# Designing a minibinder against a bacterial four-helix bundle protein

Target, a bacterial four-helix bundle protein: MFKFENLKVWQKSLDFIDLIYSLTKNFPKEETFGLTSQTRRASVSVALNIAEGSGKTTNKEFRKFLHDSLGSLRESVTLLIICKRQILISNEQFLKAYAMAEEISKMIYKLGLKIID

Starting binder: RAKEIFSKLSDEEIKKFLRFSKDMGPISISELAELIFELVVFEDEEDGELTEEEKEELEEFQELFEKAVKKIQ

Predicted structure:
Amino acid sequence: MFKFENLKVWQKSLDFIDLIYSLTKNFPKEETFGLTSQTRRASVSVALNIAEGSGKTTNKEFRKFLHDSLGSLRESVTLLIICKRQILISNEQFLKAYAMAEEISKMIYKLGLKIID
Amino acid sequence: RAKEIFSKLSDEEIKKFLRFSKDMGPISISELAELIFELVVFEDEEDGELTEEEKEELEEFQELFEKAVKKIQ
């Protein structure tokens, strides 16, 4: 078992990816290489950055990847807003995904705070 | 509880937390205080949900933290 698999924020980021895949599953075929692909990729990058950062030898390097993960999370939120404006997801679906993103954001910041010094 | 938690923060520790926001991206002072408070309440666990009493204590902690930051800045 890799060390990052025990991180609660990494586990929660997988739940977020599952939700994104579920929400985008029935998007129109026109979006296959558009919003479907972009939203999924952004959400996957959240988890990938956490995992990569956890393997770094210094906490400063780890925080750099946590910063990048927050960037991917913000990208995911922007894509969700776009999906909502295009009526590809309902307001209820958007609010659920948004709340999960806020929770993950807070968890990433807390992890970053824990590793100061 | 808020005063007890705040009393354990030195100016040096507050400065460390302020520098943290430069590394991790923009976060308000009120939000930073909330993260610190929650880490203490949940004994360094990243998850958890505050009780209604703890939410009131958080508001007091946020006020104390914000005043300290203004004094440093």

All structures and binding outcomes here are computed predictions, with no measured affinities behind them.

## 1. p.Phe17Tyr/p.Asp23Tyr

In the binder's second helix, Phe17 rests on target Leu113 and Ile116, while Asp23 grazes target His67. Does this pair improve binding, or is it a liability?

It improves predicted binding and becomes the incumbent, the design to beat. Tyr17 keeps both contacts, Tyr23 packs against His67, and binder Met24 and Gly25 gain backbone hydrogen bonds. The added ring may help, though neither mutation is isolated.

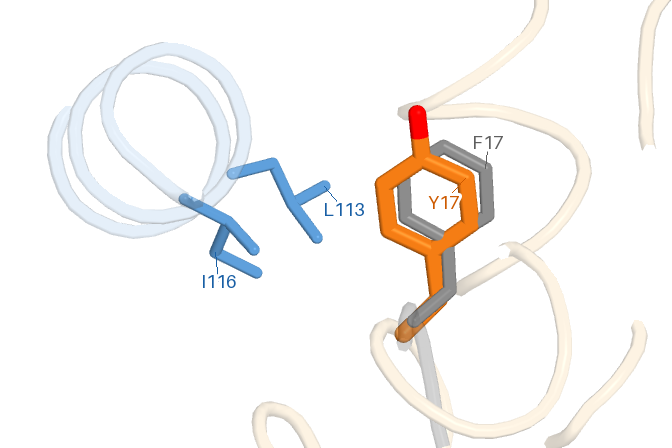
p.Phe17Tyr beside target Leu113 and Ile116, with the old side chain gray, the new one orange and target residues blue. The close-ups each come from a single predicted structure, whose polar contacts are dashed; a bond that most other predictions lack is treated as absent in the text.

## 2. p.Glu46Lys/p.Asp47Gly

In a binder loop, Glu46 touches target Leu7 and Lys8, and Asp47 forms a salt bridge with Lys8. Would this mutant bind better or worse?

Far worse, by prediction, and no reliable pose emerges. Losing two acids and adding a positive charge probably suits this lysine-rich patch poorly.

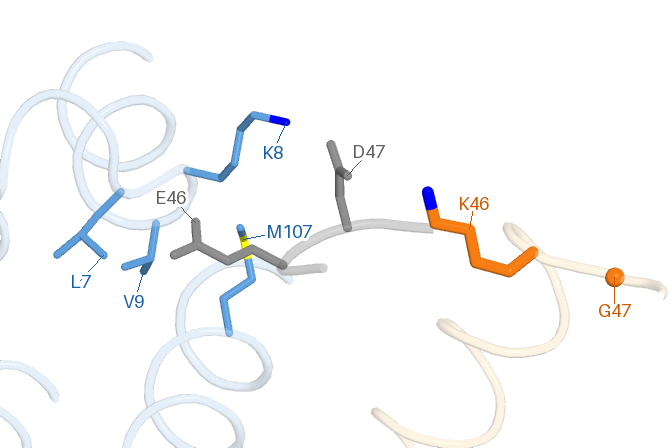
p.Glu46Lys/p.Asp47Gly laid onto the earlier pose, near target Leu7, Lys8, Val9 and Met107.

## 3. p.Glu13Arg

Binder Glu13, in helix 2, has no lasting target contact. If it became arginine, would binding suffer?

No, predicted binding improves, and the mutation is kept. Arg13 forms a salt bridge with target Asp117, plausibly replacing repulsion with attraction.

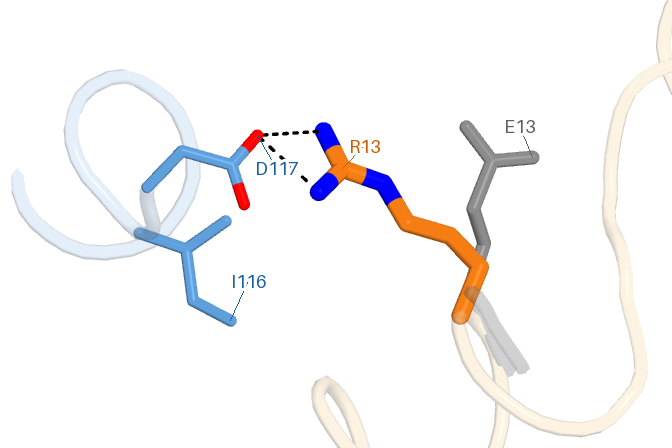
p.Glu13Arg near target Ile116 and Asp117.

## 4. p.Ser21Asp/p.Asp44Gly

Binder Ser21, in helix 2, brushes target Tyr109; loop residue Asp44 packs against target Lys114 and makes a backbone hydrogen bond to it. Is this mutant a stronger binder?

No, it is predicted to be far weaker. Gly44 keeps only the hydrogen bond, Asp21 finds no steady partner, and binder residues 17, 20 and 23 each lose a contact. Helix 2 may sit less well.

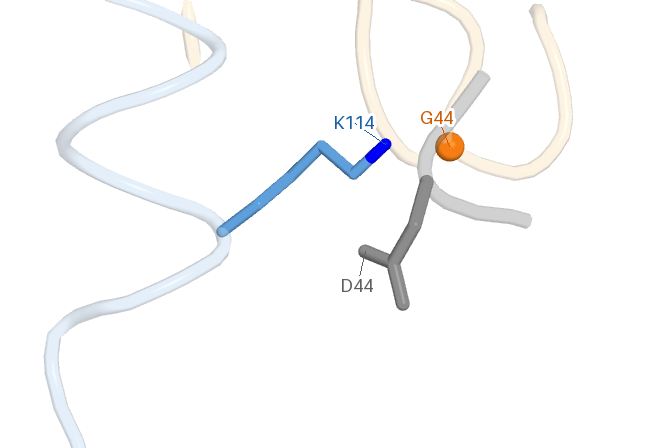
p.Asp44Gly beside target Lys114.

## 5. p.Glu46Gln

In the incumbent, Glu46 lies against target Met107 and has a backbone hydrogen bond to target Lys110. Does glutamine help or hurt?

It is a large predicted liability, leaving no trustworthy pose. Glutamine is nearly the same size but uncharged, suggesting that the negative charge matters.

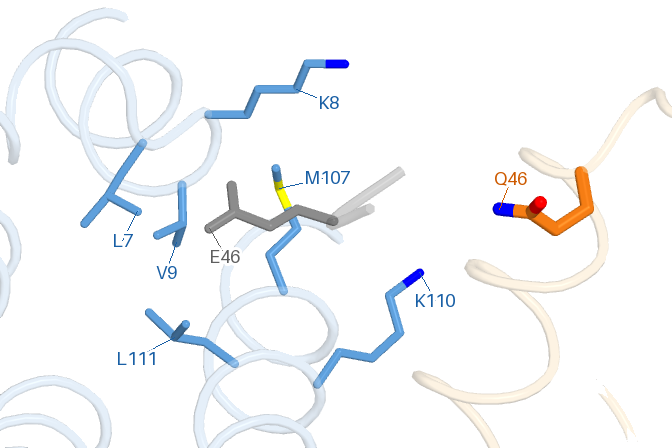
p.Glu46Gln laid onto the earlier pose, near target Lys8, Met107 and Lys110.

## 6. p.Glu46Leu

Would leucine bind better or worse than Glu46 at this same spot by target Met107 and Lys110?

Predicted binding drops sharply, and the pose is again uncertain. Hydrophobic bulk apparently cannot replace the acid.

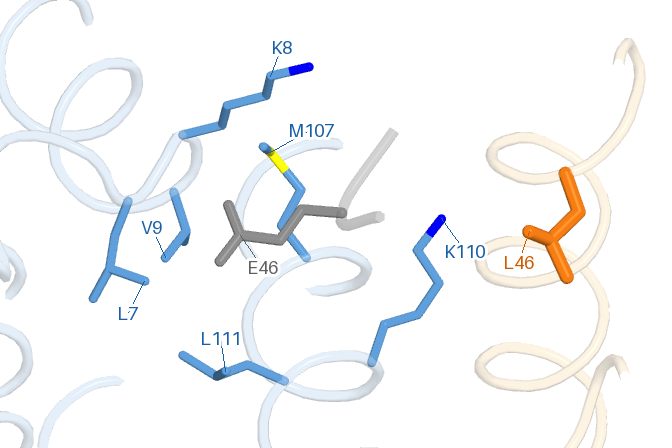
p.Glu46Leu laid onto the earlier pose, near target Lys8, Met107 and Lys110.

## 7. p.Tyr23Ala/p.Asp47Trp

Binder Tyr23 leans on target His67, and Asp47 pairs with target Lys8. Would binding suffer with both replaced?

Yes, the model expects it to. Ala23 has only a backbone hydrogen bond to His67, Trp47 contacts target Lys106 instead of Lys8, and binder Asp44 leaves target Lys114. The missing ring or the rearranged loop could be responsible.

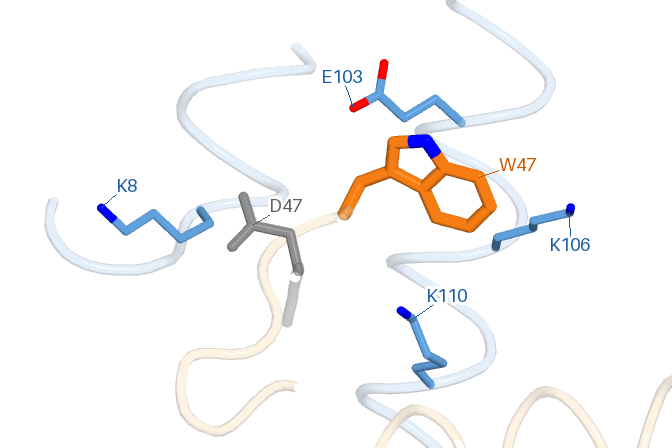
p.Asp47Trp with target Lys8, Glu103, Lys106 and Lys110.

## 8. p.Tyr23Leu/p.Glu38Leu

Binder Tyr23 packs against target His67, while Glu38, in helix 3, forms a salt bridge with target Lys110. Do two leucines make a stronger binder?

No, a weaker one in the prediction. Leu23 makes just a backbone hydrogen bond to His67, and Leu38 holds no steady contact. Losing either the ring or the ion pair could explain it.

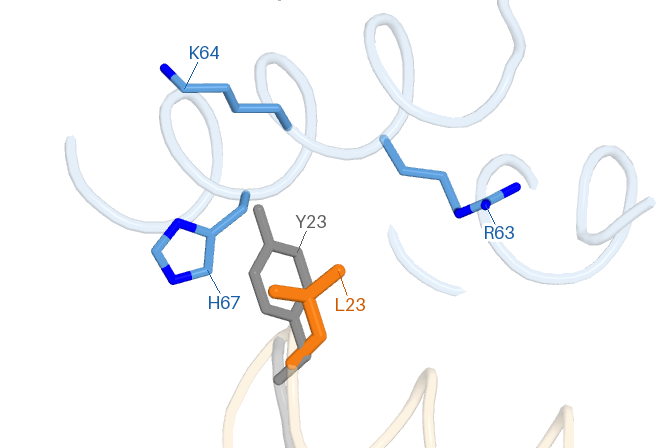
p.Tyr23Leu near target Arg63, Lys64 and His67.

## 9. p.Met24Val

Binder Met24, in helix 2, touches target Leu66, His67, Leu70 and Tyr109, with a backbone hydrogen bond to Arg74. Is valine an improvement or a liability?

Neither; it is predicted to be about neutral, and Met24 stays. Val24 retains every partner but Leu66, so that extra reach seems dispensable.

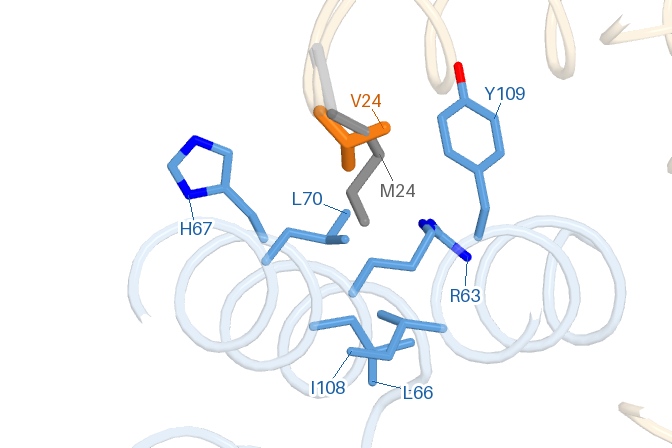
p.Met24Val among target Leu66, His67, Leu70 and Tyr109.

## 10. p.Tyr23Asp

This returns the binder tyrosine lying on target His67 to its original aspartate. Is binding better or worse?

Worse, as modelled. Asp23 hardly reaches His67, and binder Met24 and Gly25 lose their backbone hydrogen bonds to target Arg74 and Tyr109. This single mutation shows Tyr23 contributing, perhaps by also seating its neighbours.

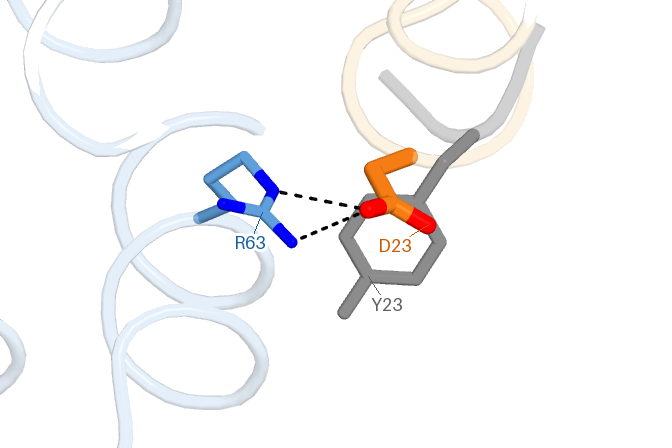
p.Tyr23Asp near target Arg63, with the old binder laid onto the new pose.

## 11. p.Phe20His/p.Glu31Gly

Binder Phe20, in helix 2, nestles among target Arg63, Tyr109, Gly112, Leu113 and Ile116; Glu31, in helix 3, has no steady partner. Would these mutations cost binding?

Yes, computed binding falls. His20 loses Arg63, and Gly31 also lacks a partner. A polar ring may suit this largely nonpolar site less well, or glycine may loosen the helix.

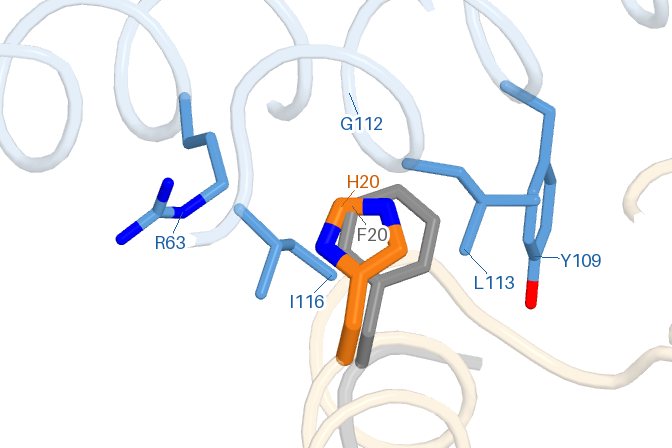
p.Phe20His among target Arg63, Tyr109, Gly112, Leu113 and Ile116.

## 12. p.Tyr17Asn/p.Ile27Met

Binder Tyr17 covers target Leu113 and Ile116, and loop residue Ile27 meets target Tyr109. Is this mutant stronger?

No, it is expected to bind more weakly. Met27 still meets Tyr109, but Asn17 loses Ile116. A small polar side chain probably covers this greasy patch poorly, though Met27 may share the blame.

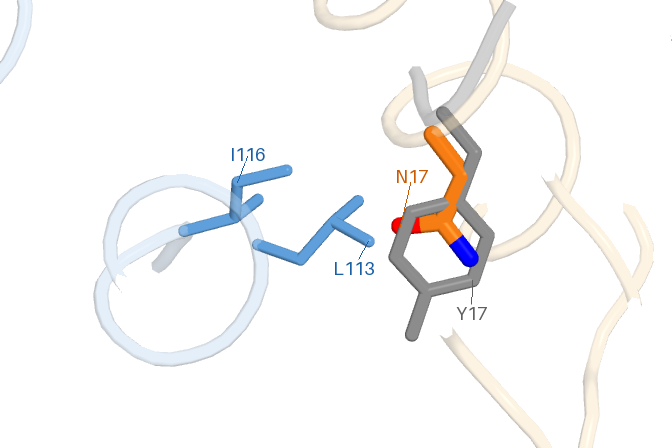
p.Tyr17Asn beside target Leu113 and Ile116.

## 13. p.Pro26Gly/p.Asp47Ala

Both positions lie in binder loops: Pro26 skims target Tyr109, and Asp47 pairs with target Lys8. Does changing them help or hurt?

It helps predicted binding, and this mutant becomes the incumbent. Gly26 still only skims Tyr109, Ala47 settles against target Glu103, and binder Glu45 gains packing with target Lys110 and a salt bridge with Lys114. Repositioned loops may outweigh the lost ion pair, but neither mutation earns the credit alone.

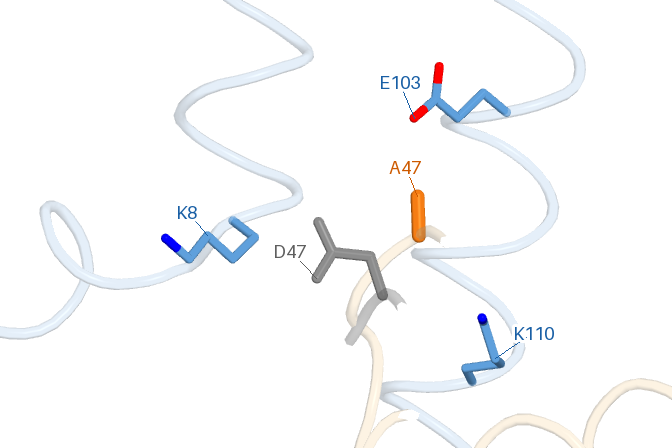
p.Asp47Ala with target Lys8, Glu103 and Lys110.

## 14. p.Met24Arg/p.Asp44Leu

Binder Met24 sits among target Leu66, His67, Leu70 and Tyr109, while Asp44 now only brushes target Lys114. Would this mutant bind better or worse?

Much worse, by prediction, with no dependable pose. Arginine may fit badly in a nonpolar site beside target Arg74, and the loop also loses an acid.

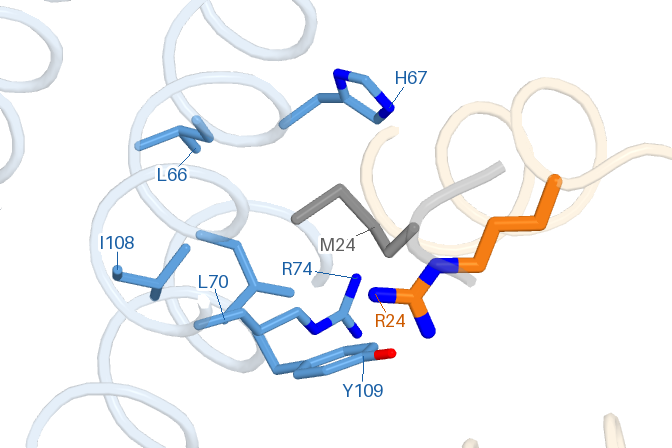
p.Met24Arg laid onto the earlier pose, near target Leu66, His67, Leu70, Arg74 and Tyr109.

## 15. p.Met24Ile/p.Glu38Lys

Binder Met24 occupies that same site, and Glu38 pairs with target Lys110. Would binding suffer from these swaps?

Yes, predicted binding declines. Ile24 loses only target Leu66, as the tolerated valine did, while Lys38 scarcely contacts Lys110. Charge reversal is the likelier cause, although it is not isolated.

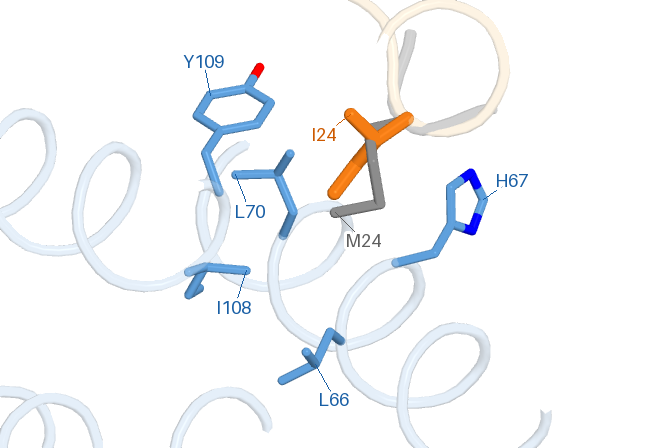
p.Met24Ile among target Leu66, His67, Leu70 and Tyr109.

## 16. p.Tyr23Asp/p.Leu35Gln

Binder Tyr23 rests on target His67; Leu35, in helix 3, lies against target Lys106, Tyr109 and Lys110. Is this a stronger binder?

No, it is modelled as far weaker. Asp23 has only a backbone hydrogen bond to His67, Gln35 keeps only Lys110, and binder Arg13 loses its salt bridge. Asp23 alone cost less in an earlier incumbent, so losing leucine's nonpolar packing probably adds to the damage.

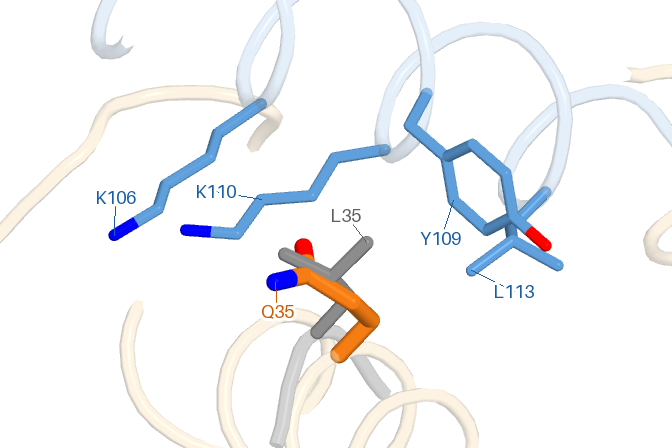
p.Leu35Gln near target Lys106, Tyr109, Lys110 and Leu113.

## 17. p.Phe20Leu/p.Gly26Ser

Binder Phe20 spans target Arg63, Tyr109, Gly112, Leu113 and Ile116, and Gly26 grazes Tyr109. Is this pair an improvement or a liability?

It is a predicted liability. Leu20 loses Tyr109 and Ile116, and Ser26 has no steady contact. Leucine may be too small for the site, though serine could also constrain the loop.

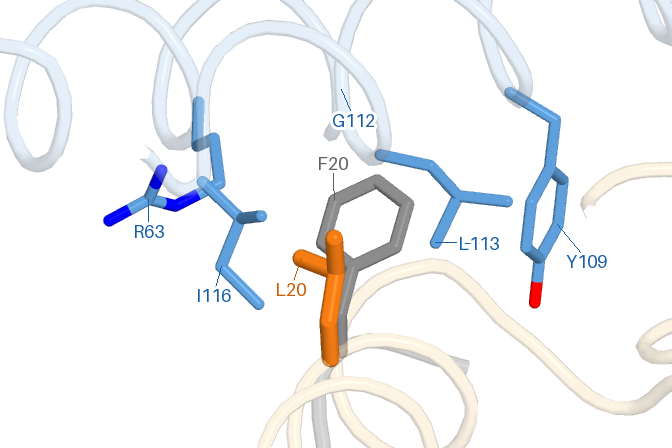
p.Phe20Leu among target Arg63, Tyr109, Gly112, Leu113 and Ile116.

## 18. p.Glu46Ile/p.Ala47Gly

Binder Glu46 now touches target Lys8 and keeps its backbone hydrogen bond to Lys110, while Ala47 meets target Glu103. Does this mutant bind better or worse?

Predicted binding is far worse, and no convincing pose appears. That fits every other removal of the acid at position 46, though Gly47 may contribute.

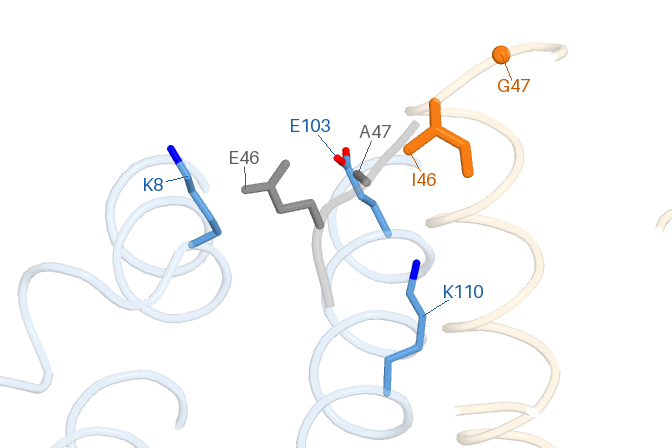
p.Glu46Ile/p.Ala47Gly laid onto the earlier pose, near target Lys8, Glu103 and Lys110.

## Which design comes out best?

Mutant 13 does, carrying p.Glu13Arg/p.Phe17Tyr/p.Asp23Tyr/p.Pro26Gly/p.Asp47Ala. It is predicted to bind far better than the starting design, with a confidently modelled interface.

Final binder: RAKEIFSKLSDERIKKYLRFSKYMGGISISELAELIFELVVFEDEEAGELTEEEKEELEEFQELFEKAVKKIQ

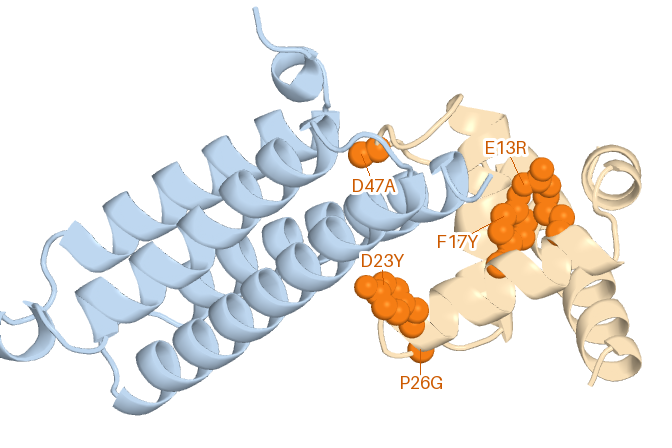
The final complex, with the target pale blue, the binder pale orange and side chains that differ from the start shown as orange spheres.

## What does this target want from a binder?

The predictions favor a nonpolar core with complementary charges around it. On the binder, that means aromatic rings at 17 and 20 over target Leu113 and Ile116, tyrosine at 23 against target His67, methionine or valine at 24 by target Leu70, and leucine at 35 against target Tyr109. The preferences at 17, 20 and 35 rest on paired mutations. Binder Ile27, Leu32 and Leu39 add packing but are never varied alone.

For charge, the predictions favor binder Arg13 joining Lys16 at target Asp117, and acids at 38, 45 and especially 46 facing the target's lysines. Position 47 can do without its acid, at least as alanine alongside Gly26.

They disfavor replacing Glu46, putting positive charges opposite the target's lysines, and making the aromatic contacts smaller or more polar. Asp44 also seems worth keeping, since both paired mutants lacking it fare far worse in the model.